# Fitting a nanobody to a greasy surface edged with charge

A patch of nonpolar side chains bordered by acids and bases poses two problems for a binder. It must fit the greasy part closely enough to exclude water, and it must compensate any charged group that it covers along the way. The target here, a bacterial solute-binding protein family 5 domain-containing protein, offered such a site.

Target sequence: MINSHFQAVEKTINDDPLVITFDLERIYTSQIRAYIKGKINFADGTSLALFQHVQIAENGLDITDYRYHYMNADGQMIFRYDNAPHHREIETFPHHKHLQTGLQCAIMPTVKDILREIDLIIMEALI

Starting nanobody: QVQLVETGGGLVQTGGSLRLSCKASGRTSSPFGFGWFRQAPGKERDFVAKIYRRFDDTTYADSVKGRFTISRDNASNMVYLLMNNLKPEDTAVYYCAAVALDRRNRREAALYLYWGQGTQVTVSS

Residues are numbered sequentially along each chain, not by an antibody scheme. All structures were predicted, and all effects on binding were computed from them, not measured.

The target's C-terminal helix mixed charged K112, R116, D119 and E124 with nonpolar L120, M123 and L126, followed by I127. Nearby lay the stretch from D15 to T21 and a loop bearing A43 and D44. The starting nanobody, which was the first lead, met the helix with CDR2, the P17–L18 loop with CDR1, and the helix end with CDR3 and its framework.

## The target helix and its neighboring loops

The first design combined G33F in CDR1 with Y52L and F55M in CDR2. The bottom line was far poorer predicted binding than for the current lead. Binder G33 had only grazed target M123 and I127, and F55 had rested against R116. Binder Y52 had hydrogen-bonded to target D119 while lying against L120 and M123. The variant had no reliable placement on the target. A ring in place of glycine may have crowded the helix, but no single change could be blamed.

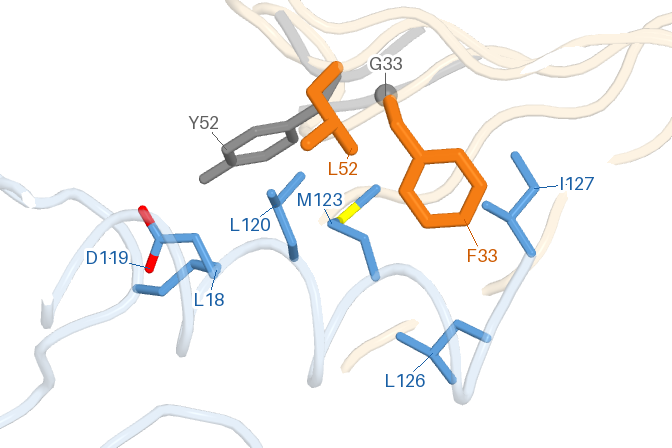
Y52L and G33F are laid onto the earlier pose near target D119, L120, M123 and I127, with old side chains gray, new ones orange and target residues blue. Only one of the repeated predictions is pictured each time, with dashes for its possible hydrogen bonds; the text goes by what most predictions agree on, which may be fewer bonds.

With F55Y alone, predicted binding came out about equal to that of the current lead. The tyrosine kept the contact with target R116 and also reached K112. Binder R54 gained a hydrogen bond to the backbone of target D15 but lost its salt bridge to D119. These shifts may have cancelled, and the lead was unchanged.

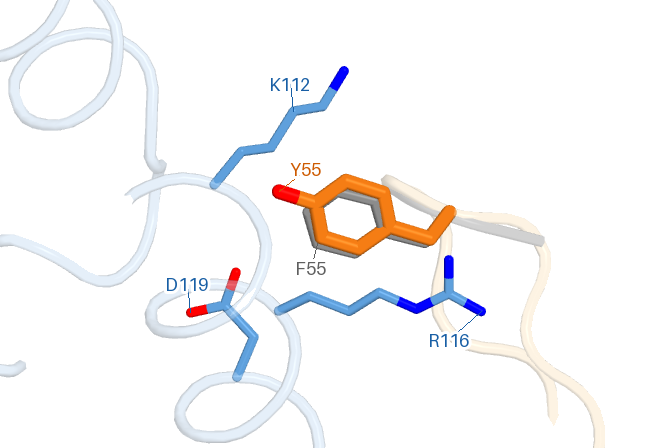
F55Y is shown with target K112, R116 and D119.

The CDR3 pair V99L and L111W was predicted to leave the nanobody much less able to bind. Binder V99 had sat against target M123, L126 and I127, and L111 against L18, A43 and L126. No trustworthy complex emerged. Both changes preserved nonpolar character but added volume, suggesting a shortage of room at one or both positions.

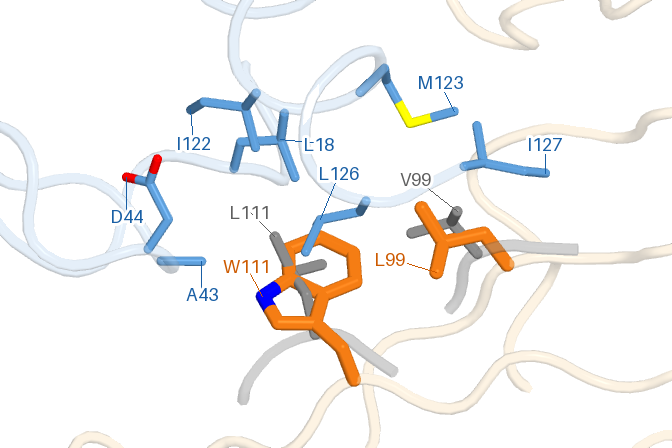
L111W and V99L are shown with target L18, A43, M123, L126 and I127.

The Y52R variant seemed, in the model, to bind far less strongly than the current lead. Arginine might look like a natural partner for target D119, but the tyrosine had also covered L120 and M123. The variant could not be placed with confidence, perhaps because a charge was costly beside those greasy residues.

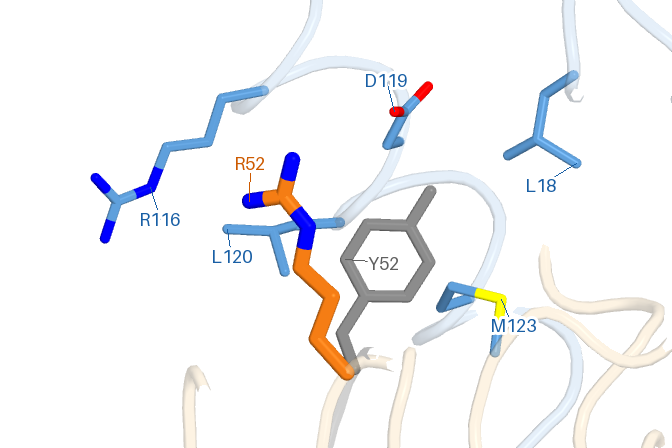
Y52R is laid onto the earlier pose near target R116, D119, L120 and M123.

For F32V, Y52H and F55T together, the verdict was much poorer predicted binding. The original rings had covered target P17 and L18 (binder F32), the middle of the helix (Y52) and R116 (F55). Each replacement was smaller, and those in CDR2 were more polar. Lost nonpolar coverage was a plausible cause, though no dependable structure was available to check.

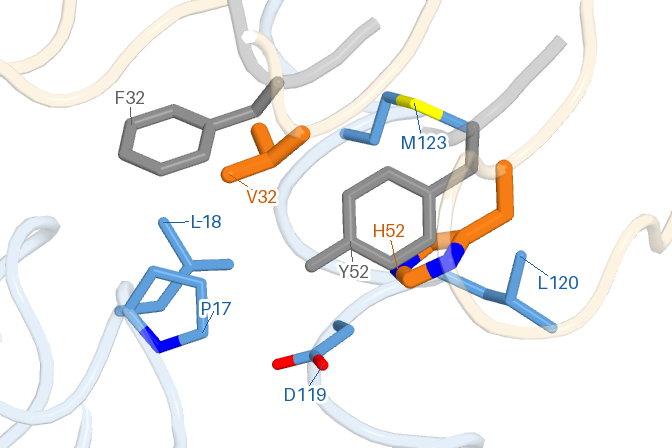
Y52H and F32V are shown with target P17, L18, D119, L120 and M123.

With R54S, F55Y and D56G in CDR2, predicted binding came out weaker, and the pose was uncertain. Binder R54 had formed salt bridges with target D16 and D119, which serine could not replace, while D56 had made no lasting contact. Since F55Y alone had been neutral, suspicion fell on the short serine, a loop loosened by glycine, or both.

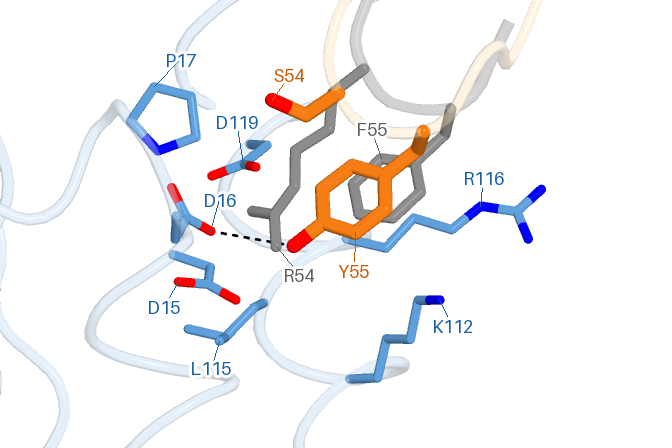
R54S and F55Y are shown with target D16, P17, K112, R116 and D119.

## The nonpolar patch around target L18 and the helix end

The F32L, A98Y and V99M variant was expected to be less able to bind than the current lead. It removed the ring beside target P17 and L18, greatly enlarged an alanine that had just brushed I127, and lengthened the side chain facing M123 and L126. Crowding at the helix end was possible, but the model settled on no clear arrangement.

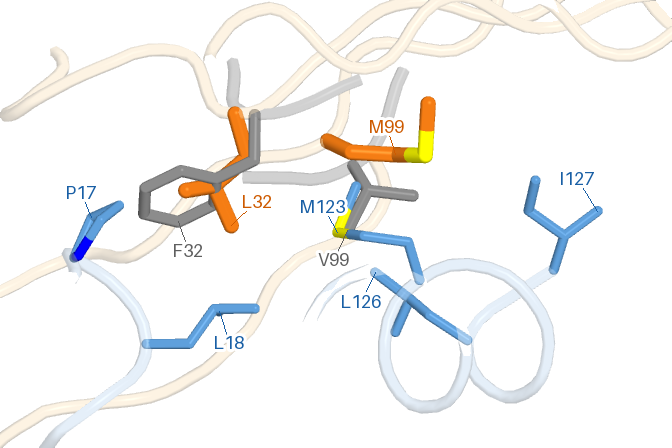
F32L and V99M are shown with target P17, L18, M123, L126 and I127.

Combining G33T, A98G and R107E appeared to weaken predicted binding greatly. All of these binder positions had been marginal to the interface: G33 near target M123 and I127, A98 near I127, and R107 near I20. No credible pose remained, and such light contacts did not explain why. Small residues at the bases of loops can matter for loop shape even when they scarcely touch the target.

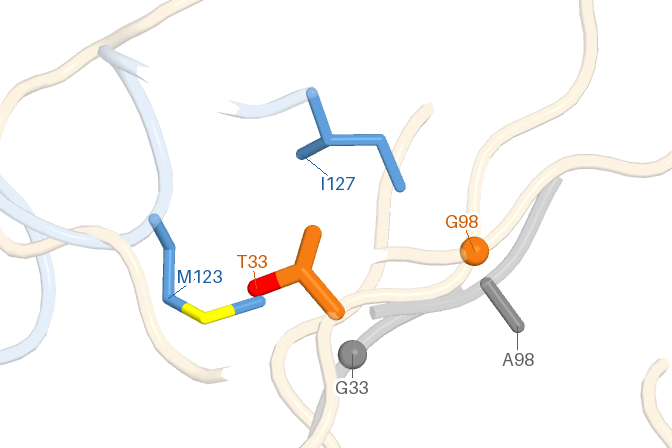
G33T and A98G are laid onto the earlier pose near target M123 and I127.

For P31I in CDR1 with V99A in CDR3, the result was a large improvement in predicted binding. Binder position 31 had no steady contact before or after, and A99 kept target L126 and I127 while releasing M123. Elsewhere, binder F32 moved from target P17 to L126, K50 reached M123 and L101 reached L18, although R54 lost some contact with D16 and L111 left L126. A smaller residue at 99 may have let its neighbors settle, or removing proline may have relaxed CDR1. Both changes were carried into the new lead.

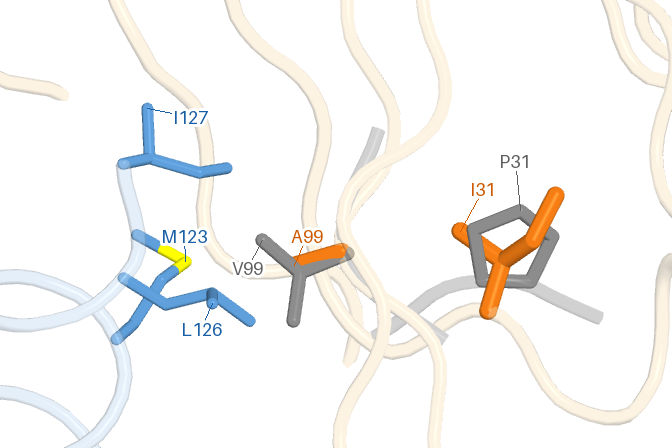
V99A and P31I are shown with target M123, L126 and I127.

With G33I, L101I and Y112R, predicted binding came out far weaker than for the current lead. Binder L101 had lain against target L18 and A43, whereas binder Y112 had only skimmed L126. The complex could not be modelled reliably. Every design that replaced G33 had now fared very badly, hinting that a side chain did not fit there, although that position was never changed alone.

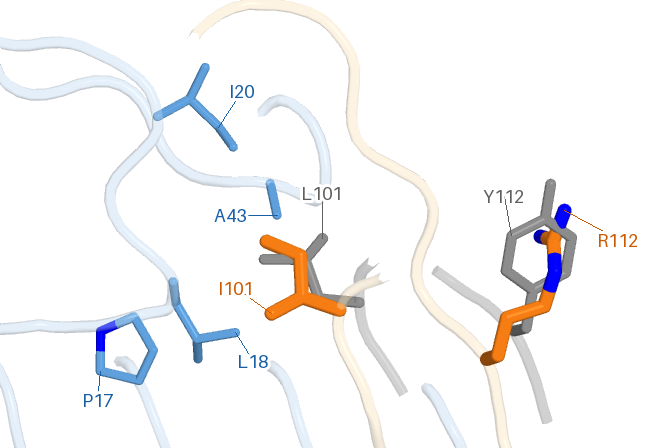
L101I and Y112R are shown with target P17, L18, I20 and A43.

L101V by itself was predicted to leave the nanobody better able to bind. The valine kept the contact with target L18 and gave up A43. A shorter nonpolar side chain may have fitted more comfortably against the L18 loop, though the contacts alone did not explain the gain. This design became the lead.

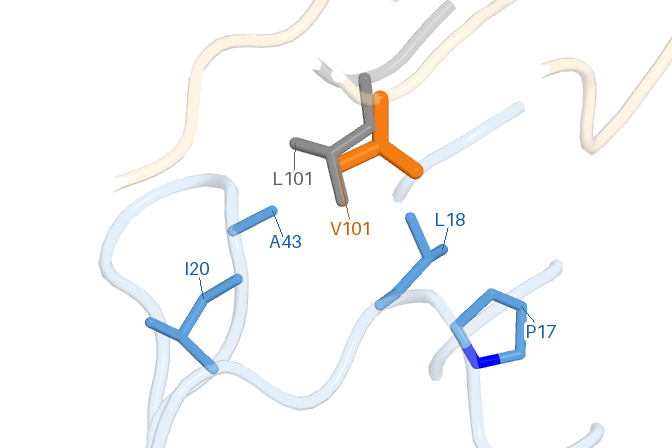
L101V is shown with target P17, L18, I20 and A43.

## CDR2 along the charged part of the helix

The Y52F variant seemed to bind less strongly in the prediction than the current lead. The ring still covered target D119, L120 and M123, but its hydrogen bond to D119 was gone. New contacts from binder L111 to target L126 and from L113 to I127 did not compensate. A ring held against the aspartate probably needed its hydroxyl to offset displacing water from that charge.

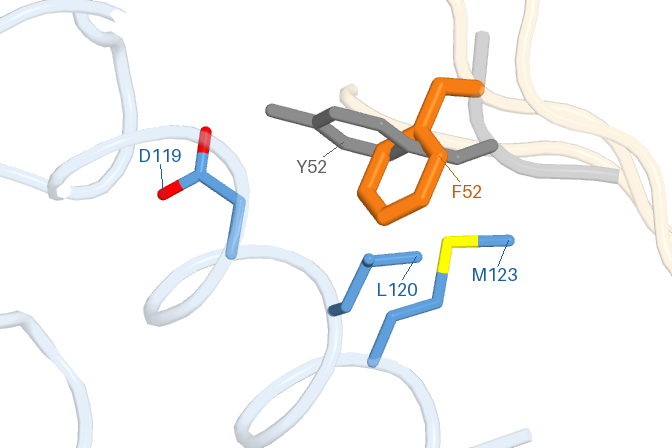
Y52F is shown with target D119, L120 and M123.

Y52I, R54H and F55Y came next, and the bottom line was improved predicted binding. Binder I52 covered the same helix residues without a hydrogen bond to target D119. H54 gave up the salt bridge to target D16 and lay against D15 and P17. Y55 now hydrogen-bonded to D16 and spread over K112, L115, R116 and D119. Further away, binder A99 exchanged target L126 and I127 for M123.

F55Y had been neutral on the starting design, so its wider reach here may have depended on smaller neighbors. The hydrogen bond from position 52 was evidently dispensable in this reshaped loop. All three changes entered the lead.

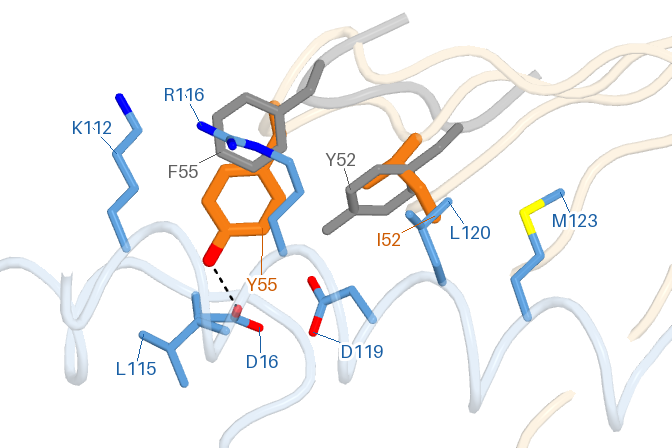
F55Y and Y52I are shown with target D16, K112, L115, R116, D119, L120 and M123.

## The interface core and its rim

With Y112R alone in CDR3, predicted binding came out weaker than for the current lead. Both tyrosine and arginine made only glancing contact with target L126. Binder A99 lost target M123, while F32 gained P17 and V101 gained A43. These shifts offered no clear explanation, though the tyrosine may have helped support CDR3.

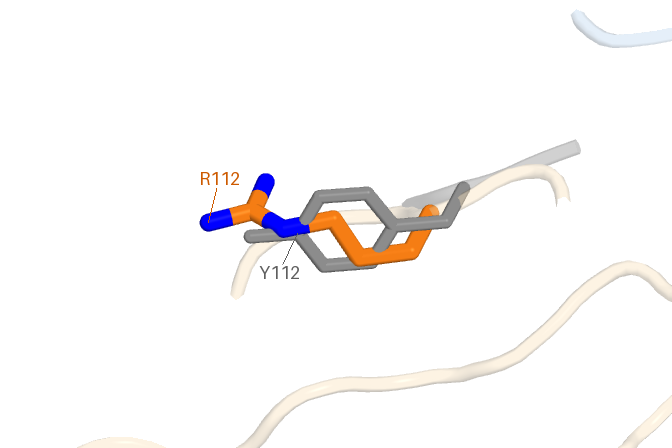
Y112R is shown, with no target residue close enough to be drawn.

The F32L and R106N variant was judged, by computation, much less able to bind. Binder F32 had spanned target L18, M123 and L126, whereas leucine reached P17 and lost L126. Position 106 stayed at the fringe of target I20 and T21. Binder K50, I52 and H54 also lost contacts, despite gains by Y55 and A99. Losing the ring that bridged loop and helix end was the likelier cause, but it was not tested separately.

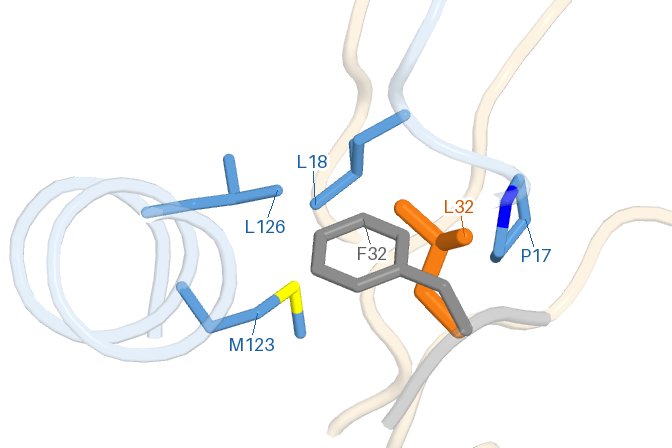
F32L is shown with target P17, L18, M123 and L126.

F32M, I52R and A99M together appeared to give far weaker modelled binding, with no convincing pose. All three original residues had touched target M123. The design removed the bridging ring, lengthened position 99 and put a charge at 52. Y52R had already done very badly alone, so the arginine may have been enough.

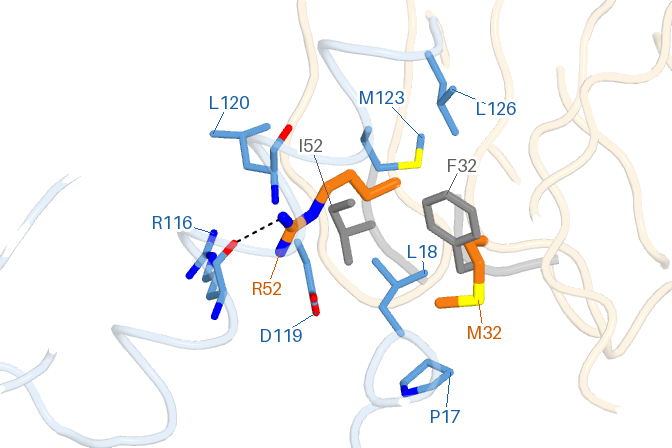
I52R and F32M are shown with target L18, D119, L120, M123 and L126.

For K50H in CDR2 with A109M and L111V in CDR3, the outcome was much poorer predicted binding. Binder H50 touched target M123, E124 and I127 but lacked the lysine's salt bridge to E124, as expected for a shorter, mostly neutral side chain. M109 lost the alanine's close fit against target I20 and A43, and V111 withdrew from A43 and D44, only grazing L126. Binder F37 and H54 also lost their contacts. Any of these losses could have contributed.

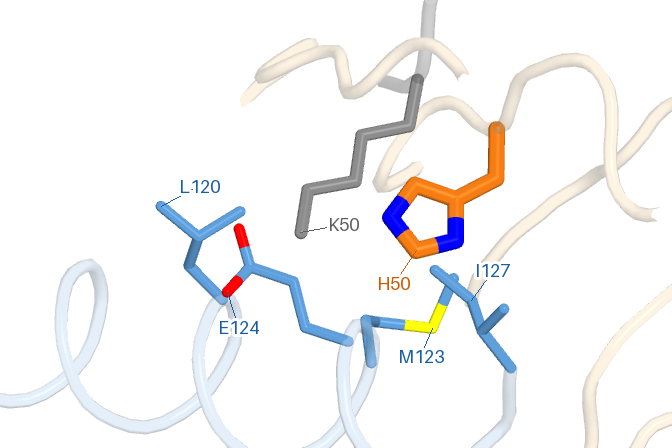
K50H is shown with target L120, M123, E124 and I127.

With I52L, R53V and R107S, predicted binding came out stronger than for the current lead. Binder L52 covered target D119, L120 and M123 as isoleucine had. Position 53 still had no steady contact, position 107 remained peripheral to target I20 and T21, and F32 regained P17. Leucine's shape or the removal of arginines may have helped, but the contacts did not distinguish these. All three changes were kept. Leucine at 52 had also appeared in the first design, a reminder that a poor combination can contain a usable change.

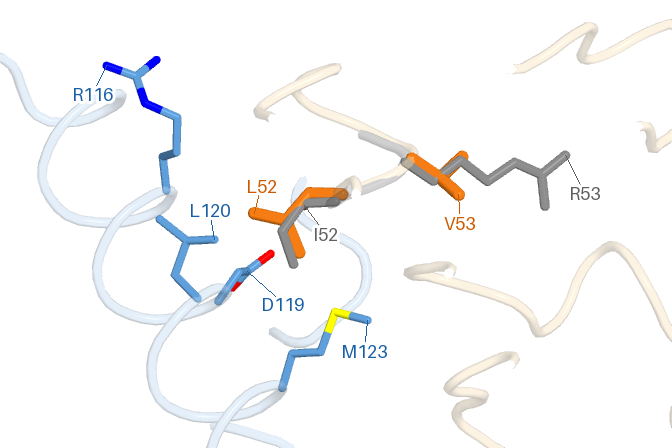
I52L and R53V are shown with target R116, D119, L120 and M123.

## The assembled interface

That last design was the best overall, with a confidently modelled interface and far better predicted binding than the start. It carried P31I, Y52L, R53V, R54H, F55Y, V99A, L101V and R107S.

Final nanobody: QVQLVETGGGLVQTGGSLRLSCKASGRTSSIFGFGWFRQAPGKERDFVAKILVHYDDTTYADSVKGRFTISRDNASNMVYLLMNNLKPEDTAVYYCAAAAVDRRNRSEAALYLYWGQGTQVTVSS

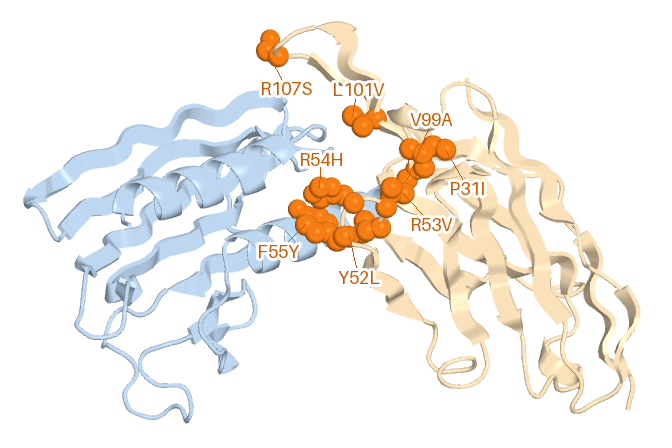
The whole final complex is shown with the target pale blue, the binder pale orange and side chains that differ from the start as orange spheres.

The predictions favored close nonpolar coverage of target L18, L120, M123, L126 and I127. On the binder, this meant phenylalanine at 32, leucine or isoleucine at 52 alongside H54 and Y55, small residues at 99 and 101, and retention of A109 and L111. Binder F37, F47 and L113 enclosed target I127.

At the charged border, the favored design paired binder K50 with target E124, D57 with R116, and the Y55 hydroxyl with D16. Binder R103 added a hydrogen bond to the backbone of target V19.

The clearest things to avoid were arginine or phenylalanine at binder position 52 and arginine at 112. On evidence from combined changes only, the predictions also disfavored replacing G33, A98 or K50, removing the ring at 32, and adding bulk at 99.